# A minibinder for Actinomycetes adenylate kinase

The target is adenylate kinase from Actinomycetes.

Target sequence: MRVVLLGPPGAGKGTQAVKLADKLGVPHLSTGELFRRNIENGTELGLEAKRYLDAGDLVPSDLTNKLVDDRLSKPDVAEGFILDGYPRSLDQAKALHDMLERRGVKLDAVLELRVPDEVLLERLKGAVATTTTTR

Starting binder: MSASSYENALYRQVLSPEQAERMDAVVDRMTEEYPGSKVVAIIAANVLLQIMLRLEREAGLTKDEVLEIFEAMSVDELLEMARRHEAERAAQ

Co-folded model of the target and the binder:
């Protein structure tokens, strides 16, 4: 079971994502954890990401894409995953599509956190998570 | 192409059926290199909706006027607009 969670910035991704991962019996993957693990392990990609983070810069999407690609090659995600916090842009979505195509796999669902209309307007200014929808 | 990816797109909650069909066509054109990708289509759709709502709020444009703008833009212009919007949101 391979799932992507989408939501606006500040969506409550930790609690809902962990509960869903537990129910599906798959690893929960977050970009923050990918950066931390690679930095701690001193990988080439982690050291490159650390230079941006230490300078107070955003990590480039190309580097984030490589970190996700490397993570998806690991045996523990071979049977599925919940991907949280990625993709966050159209370019990252294209990269994820290419990663999955190369592996001959597809997403089973793309779940969007949806909000009531009045909260949707507030979310474009700030953050509340309320709903998960299966696609 | 648009055979299904947009059936539950978020913009269908705020657009008329006719407006939603116009948005579907813009999304299809914008994502033509990734036919059948749900994740690419959904993210493109959500970015265009966010830009539309911003233009309504900040520039006083109607949804029809925004759709006319999107329809007049090339794919490269749409992609650049999306990148700028995403960069601005990441900086906030």
């Amino acid at each position: 079971m391979r799932v992507v969670l989408l939501g606006p910035p500040g969506a409550g991704k930790g609690t809902q994502a962990v509960k869903l991962a537990d129910k599906l019996g798959v690893p929960h993957l977050s970009t923050g954890e990918l950066f931390r693990r690679n930095i701690e392990n001193g990988t080439e990609l982690g050291l490159e990401a650390k230079r941006y983070l230490d300078a107070g810069d955003l990590v480039p999407s190309d580097l984030t894409n490589k970190l996700v690609d490397d993570r998806l090659s690991k045996p523990d995600v071979a049977e599925g995953f919940i991907l949280d916090g990625y993709p966050r842009s159209l370019d990252q979505a294209k990269a994820l599509h290419d990663m999955l195509e190369r592996r001959g796999v597809k997403l089973d669902a793309v779940l969007e956190l949806r909000v009531p209309d009045e909260v949707l307007l507030e979310r474009l200014k700030g953050a509340v998570a309320t709903t998960t929808t299966t696609r | 192409m648009s055979a299904s990816s947009y059936e539950n797109a978020l913009y269908r909650q705020v657009l008329s059926p006719e407006q939603a069909e116009r948005m579907d066509a813009v999304v299809d054109r914008m994502t033509e290199e990734y036919p059948g990708s749900k994740v690419v289509a959904i993210i493109a759709a959500n970015v265009l909706l966010q830009i539309m709502l911003r233009l309504e709020r900040e520039a006083g444009l109607t949804k029809d006027e925004v759709l006319e703008i999107f329809e007049a833009m090339s794919v490269d212009e749409l992609l650049e607009m999306a990148r700028r919007h995403e960069a601005e949101r990441a900086a906030q």

All structures and binding outcomes here are computed predictions, not measurements.

## The rim and flanks of the interface

The first candidate carries N8Q and K38S, and modeling suggests that it retains about the affinity of the starting design, which is the baseline. Binder Asn8, in a loop, makes a backbone-mediated hydrogen bond with target Arg114, whereas Gln8 has no lasting partner. Binder residue 38 only grazes target Val110 either way, and binder Leu53 leaves target Leu124. Neither lost contact appears essential. The baseline stands.

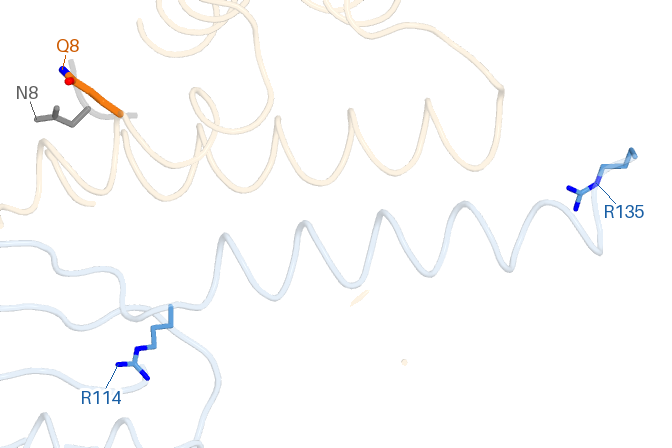
N8Q near target Arg114 and Arg135, with the old side chain gray, the new one orange and target residues blue. Here and below, any dashes link polar atoms that lie close in one sampled model; the text goes by what most predictions agree on, which may be fewer bonds.

One would expect the L79F, R89K candidate to bind more weakly than the baseline. In binder helix 6, Phe79 presses against target Leu90 and Lys94, which leucine only brushed, while residue 89 stays unengaged. The binder moves and its Val40 loses target Lys94, so the ring may displace useful packing. Both edits are dropped.

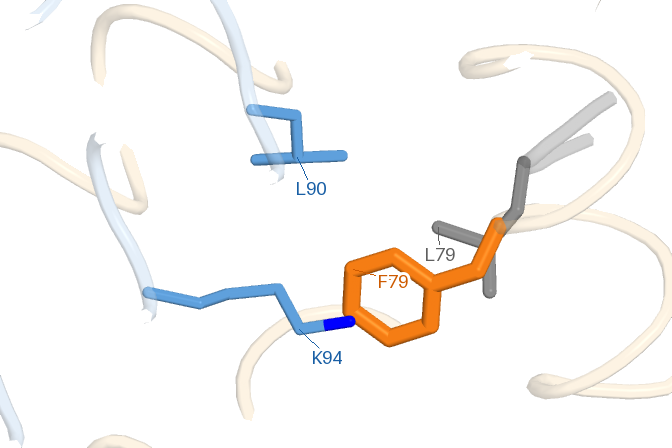
L79F with target Leu90 and Lys94.

For the N8Q, S37Q, I42D, Q50W candidate, binding probably deteriorates sharply. No reliable complex emerges, so only the old contacts offer clues: binder Ser37 meets target His97, Gln50 meets target Leu124, and Ile42 covers target Leu6 and Val110. Burying a carboxylate against those greasy strand residues is a plausible cost, though the edits cannot be separated.

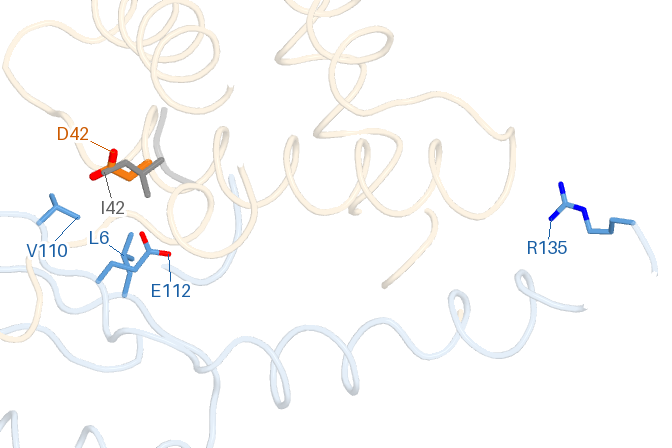
I42D with target Leu6, Val110, Glu112 and Arg135.

L10D with R83F is a probable large impairment, again without a trustworthy docked structure. Phenylalanine removes the salt bridge from binder Arg83 to target Asp91. Binder Leu10 only skims target Arg114, but an aspartate there could be repelled by nearby target Glu112. Either edit may be responsible.

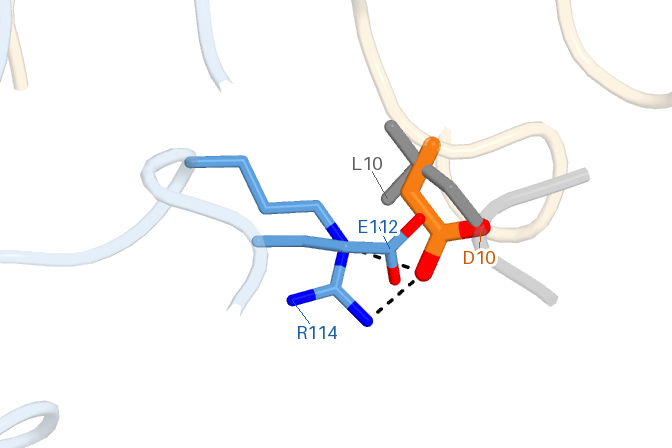
L10D with target Glu112 and Arg114.

The L10Y, M30Q candidate should bind about as well as the baseline. Binder Tyr10 trades leucine's glancing contact with target Arg114 for equally faint ones with Glu112 and Asp117, and binder residue 30 stays on the fringe of target Leu90. The bond from binder Asn8 disappears without evident cost. The starting design remains the baseline.

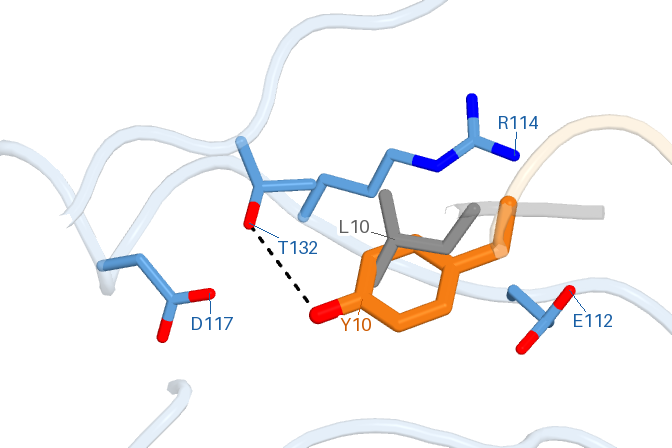
L10Y with target Glu112, Arg114, Asp117 and Thr132.

## Binder helix 4 and the loop before it

In the S37L, V40S candidate, the interaction with the target is predicted to weaken. Binder Leu37 keeps target His97 and adds Leu107. However, binder Val40 sat snugly against target Ala93 and Lys94, and the small, polar serine hardly reaches Leu90 and Ala93. Binder Val39 also loses target Leu107, and Ile43 loses target Leu6. Thinner nonpolar packing may outweigh the gain.

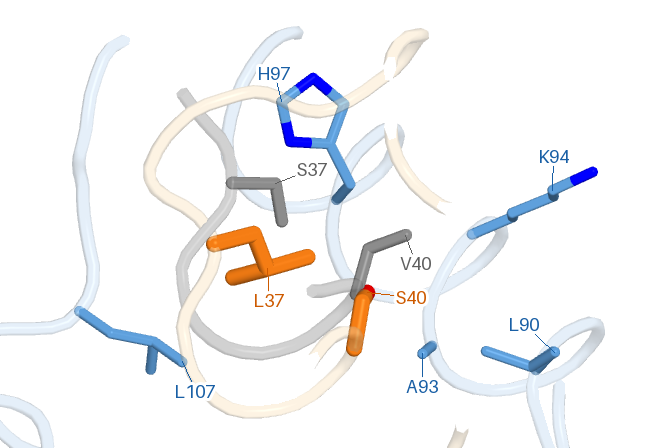
S37L and V40S with target Leu90, Ala93, Lys94, His97 and Leu107.

Modeling suggests that, with V40L and R83L, the binder loses affinity. Binder Leu40 retains target Ala93 and Lys94 and adds Leu90, but binder Ile43 again comes off target Leu6. Binder Leu83 cannot pair with target Asp91. The lost salt bridge could explain the result, as could a site that fits valine better than either a larger or a smaller residue.

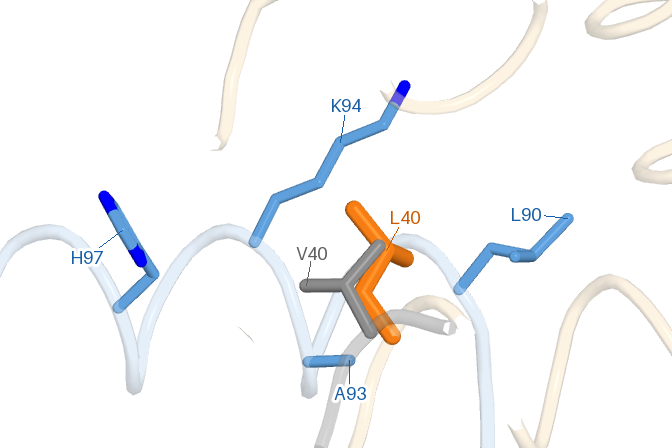
V40L with target Leu90, Ala93, Lys94 and His97.

One would expect the I42V, I43H, R57D, E86Y candidate to bind less tightly than the baseline. Binder Val42 adds target Glu112, and His43 keeps isoleucine's partners while adding target Arg88 and a hydrogen bond to the Pro87 backbone. Binder Tyr86 preserves glutamate's bond to the target Leu90 backbone, while Asp57 gives up a faint touch on target Lys125. These contacts do not explain the decline, although burying polar histidine may be costly.

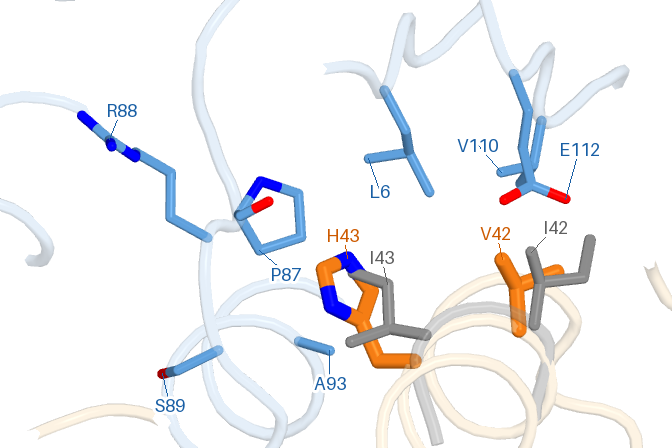
I43H and I42V with target Leu6, Pro87, Arg88, Ser89, Ala93, Val110 and Glu112.

For the A44M, L53Y candidate, binding probably deteriorates. Binder Met44 rests on target Leu90, which alanine scarcely reached, but Tyr53 exchanges leucine's packing against target Leu124 for marginal contact with Leu124 and Val128. Binder Val40 also loses target Lys94. The added bulk may nudge helix 4 out of its seat.

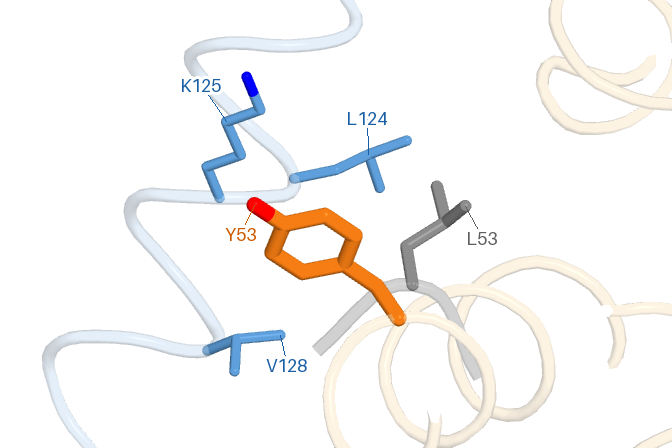
L53Y with target Leu124, Lys125 and Val128.

M30Y with Y34K is a probable severe impairment, and no dependable binding mode is found. In the baseline, binder Met30 is peripheral, while the loop residue Tyr34 lies against target Lys94 and His97. Lysine would remove that aromatic surface and bring a positive charge near target Lys94, which makes it the likelier culprit. The baseline is still the starting design.

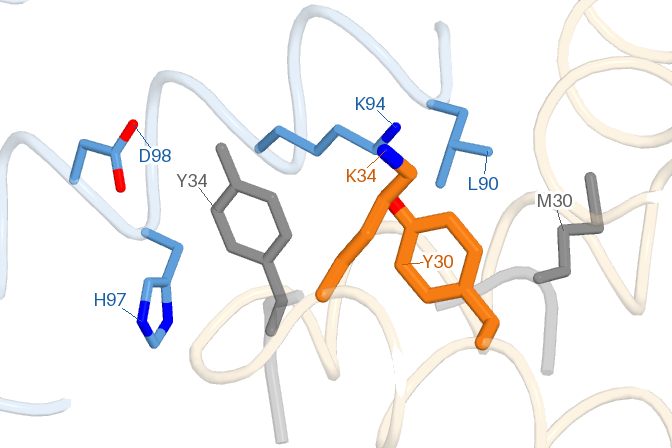
Y34K and M30Y, laid onto the earlier design's pose, with target Leu90, Lys94, His97 and Asp98.

## The target's Pro87 loop and the surrounding surface

The Q13Y, I43V, R89L, A90L candidate should bind roughly as tightly as the baseline. Binder Val43 holds target Ser89, Leu90 and Ala93 but, being shorter, loses Leu6 and Pro87. In helix 6, binder Leu90 gains packing against target Leu58, perhaps in compensation. Binder Tyr13 and Leu89 find no stable partners. None of these edits is kept.

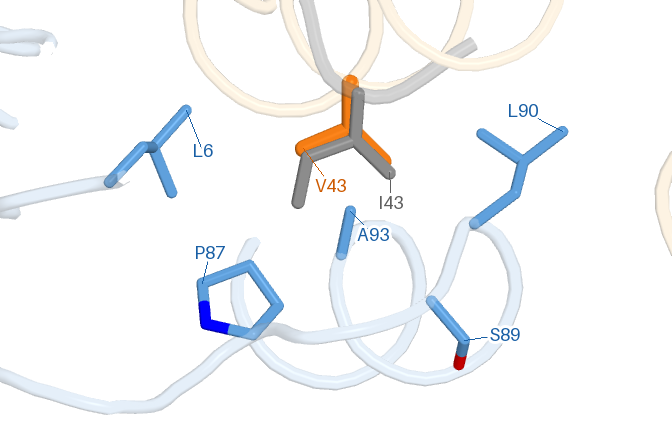
I43V with target Leu6, Pro87, Ser89, Leu90 and Ala93.

In the N8Y, R89W candidate, the interaction is predicted to be essentially preserved. Binder Tyr8 forfeits the bond to target Arg114, while Trp89 reaches target Arg123 from a previously idle position. Both sites seem tolerant, and the baseline stays.

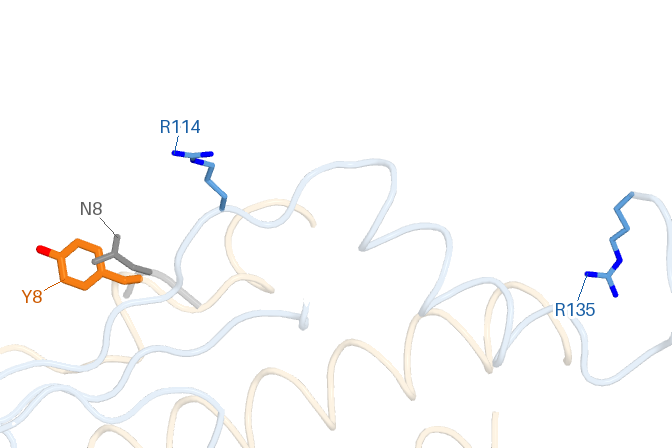
N8Y with target Arg114 and Arg135.

Modeling suggests that, with L53F and E86L, the binder loses much of its affinity, and it cannot be placed with any certainty. Binder Glu86 lay against target Ser89 and hydrogen-bonded to the Leu90 backbone, which a leucine side chain cannot do. Phe53 also puts a ring where binder Leu53 met target Leu124, so the blame may be shared.

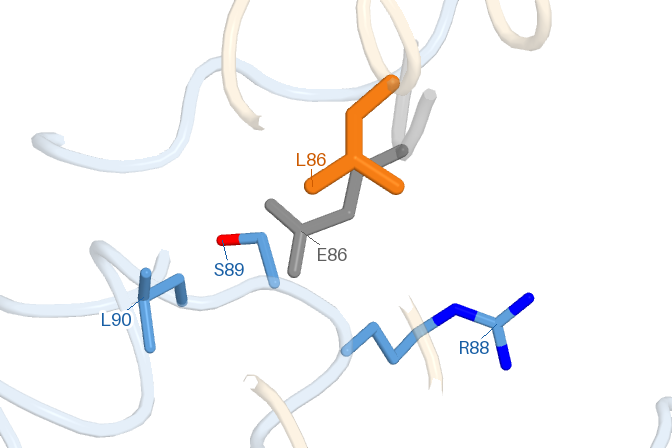
E86L with target Arg88, Ser89 and Leu90.

One would expect the Q13R, I43M candidate to bind more tightly than the baseline. Binder Gln13 only grazed target Arg114 and Asp117, whereas Arg13 forms a salt bridge with Asp117 and leans on Leu120. Binder Met43 keeps target Leu6, Pro87, Ser89, Leu90 and Ala93 and adds Arg88, plausibly because a flexible, nonpolar chain molds to this site. Either edit may drive the gain, and both enter the new baseline.

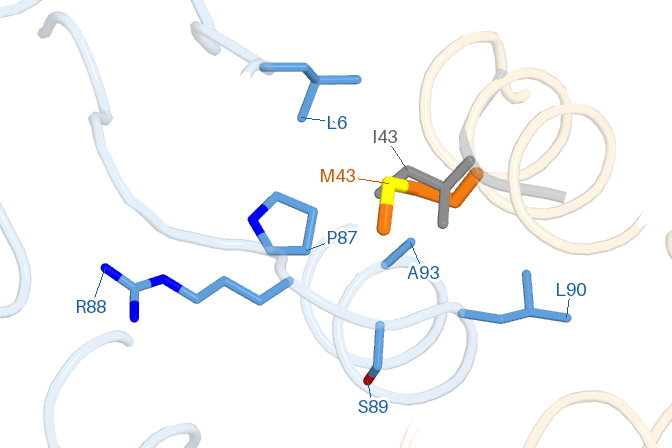
I43M with target Leu6, Pro87, Arg88, Ser89, Leu90 and Ala93.

For the V39D, I42A, A44R, R54Q candidate, binding probably falls far below the new baseline, with no credible complex. Binder Val39 had covered target Pro87 and Leu107, Ile42 target Leu6, Val110 and Glu112, and Ala44 target Leu90; binder Arg54 was free. Adding charges to this largely nonpolar face while trimming residue 42 likely undoes its packing. The edits are discarded.

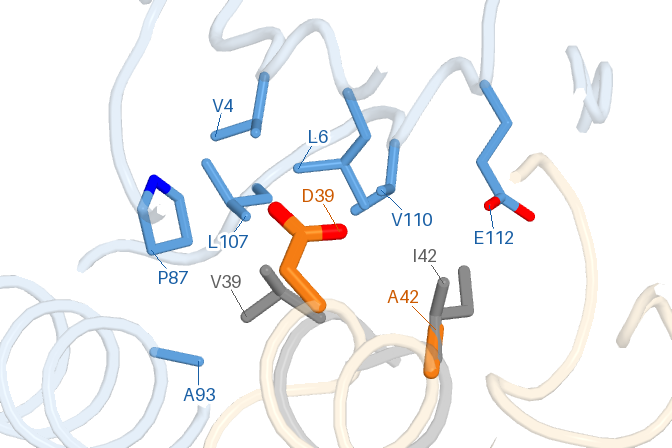
V39D and I42A, laid onto the earlier design's pose, with target Val4, Leu6, Pro87, Ala93, Leu107, Val110 and Glu112.

## Around target Asp91 and Glu112

Y34E, L53M, R83Y and A91I together are a probable large impairment. Binder Glu34 loses target Lys94 and hardly meets His97, and Tyr83 swaps the salt bridge with target Asp91 for contact with Leu90. Binder Met53 and Ile91 lose touch with target Leu124 and Leu58, respectively. New contacts from binder Asn8 to target Glu112 and Leu113 evidently do not make up for these losses.

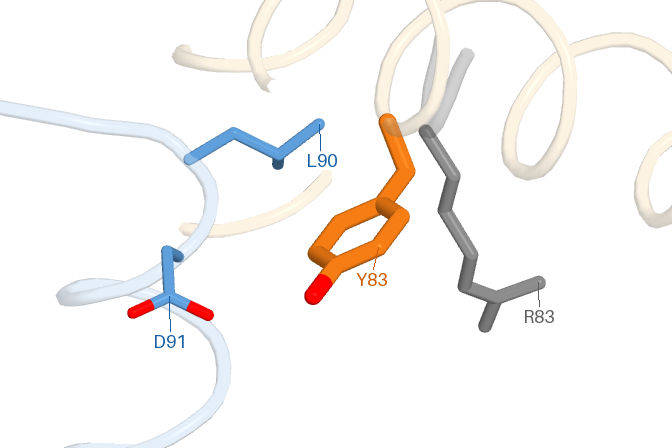
R83Y, with the old binder laid onto the new pose, beside target Leu90 and Asp91.

The L10N, E56R candidate should bind more tightly than the baseline. Binder Asn10 hydrogen-bonds to target Glu112, which leucine merely brushed, and Arg56 comes into light contact with target Leu124 and Ala127. Binder Asn8 regains its bond to target Arg114. A neutral amide may suit this acidic neighborhood better than the aspartate tried earlier, though its effect is not isolated. Both edits join the baseline.

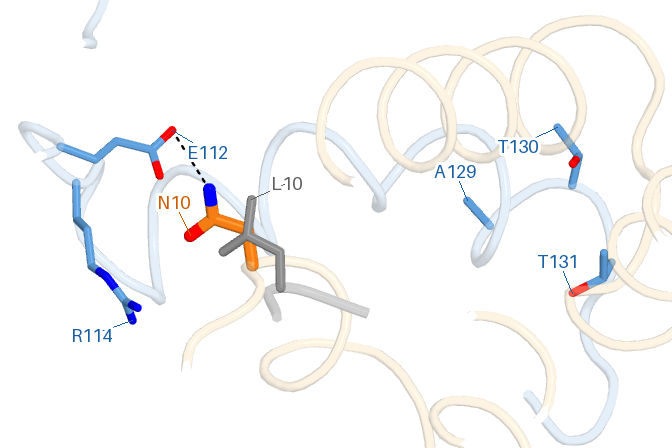
L10N with target Glu112, Arg114, Ala129, Thr130 and Thr131.

In the I42T, N46Y, I69R, E86D candidate, the interaction is predicted to strengthen. Binder Thr42, branched like isoleucine, still covers target Leu6 and Val110. Binder Tyr46 replaces a hydrogen bond to target Glu112 with packing against Gly7 and Glu112. Binder Asp86 keeps glutamate's contacts, and Arg69 makes none.

As the binder resettles, its Lys38 meets target Asp108, Val39 reaches target Ala93, and Arg89 bonds to the target Arg88 backbone. This broader fit may outweigh losing the bonds from binder Arg13 to target Val115 and Asp117, and from binder Asn8 to target Arg114. All four edits are kept.

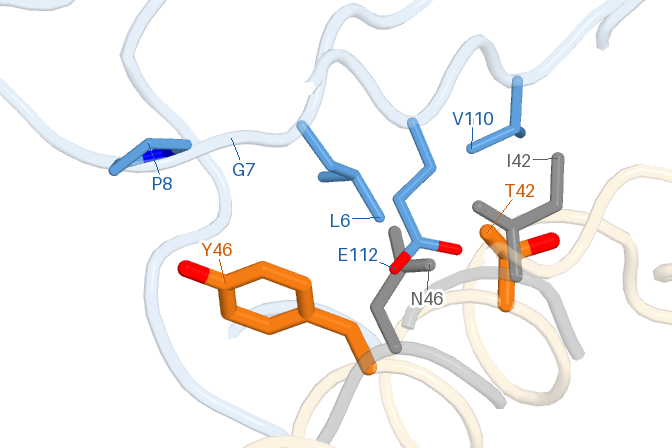
I42T and N46Y with target Leu6, Gly7, Pro8, Val110 and Glu112.

## The whole interface

That candidate is the best overall, combining L10N, Q13R, I42T, I43M, N46Y, E56R, I69R and E86D. It is predicted to bind far better than the starting design, with a confidently modeled interface.

Final binder: MSASSYENANYRRVLSPEQAERMDAVVDRMTEEYPGSKVVATMAAYVLLQIMLRLRREAGLTKDEVLERFEAMSVDELLEMARRHDAERAAQ

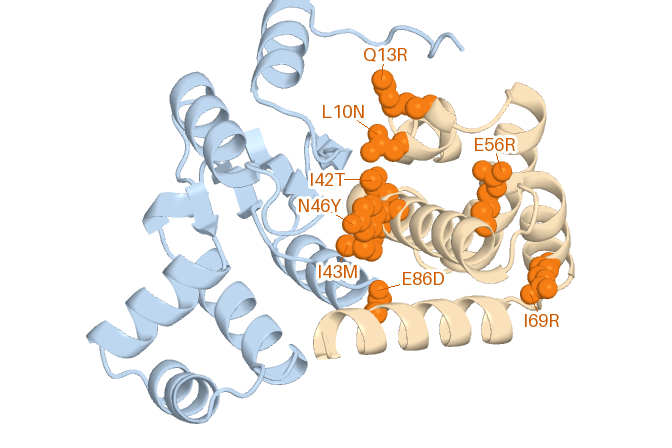
The final complex, with the target pale blue, the binder pale orange and side chains that differ from the start as orange spheres.

The predictions favor a mostly nonpolar face on binder helix 4, although edits always came in groups, so each preference is an inference. Valines at binder positions 39 and 40 cover target Pro87, Ala93, Lys94, His97 and Leu107. A flexible methionine at binder 43 spans target Leu6, the Pro87 loop, Leu90 and Ala93. A branched, uncharged residue at binder 42 suits target Leu6 and Val110, and tyrosine at binder 46 fits against target Gly7 and Glu112.

Around this core, the predictions favor binder Tyr34 and Ser37 at target His97, Asn10 at target Glu112, and an acidic residue at binder 86 to bond with the target Leu90 backbone. Binder positions 8 and 89 look permissive. The salt bridge from binder Arg13 appears dispensable, since that residue ends up near the like-charged target Arg114.

The predictions disfavor charges at binder 34, 39, 42 and 44, aspartate at 10, leucine at 86, and resizing Val40. Binder Leu53 and Arg83 are also best left alone: neither is a main contact in the final complex, but every candidate that replaces one is predicted to bind more weakly.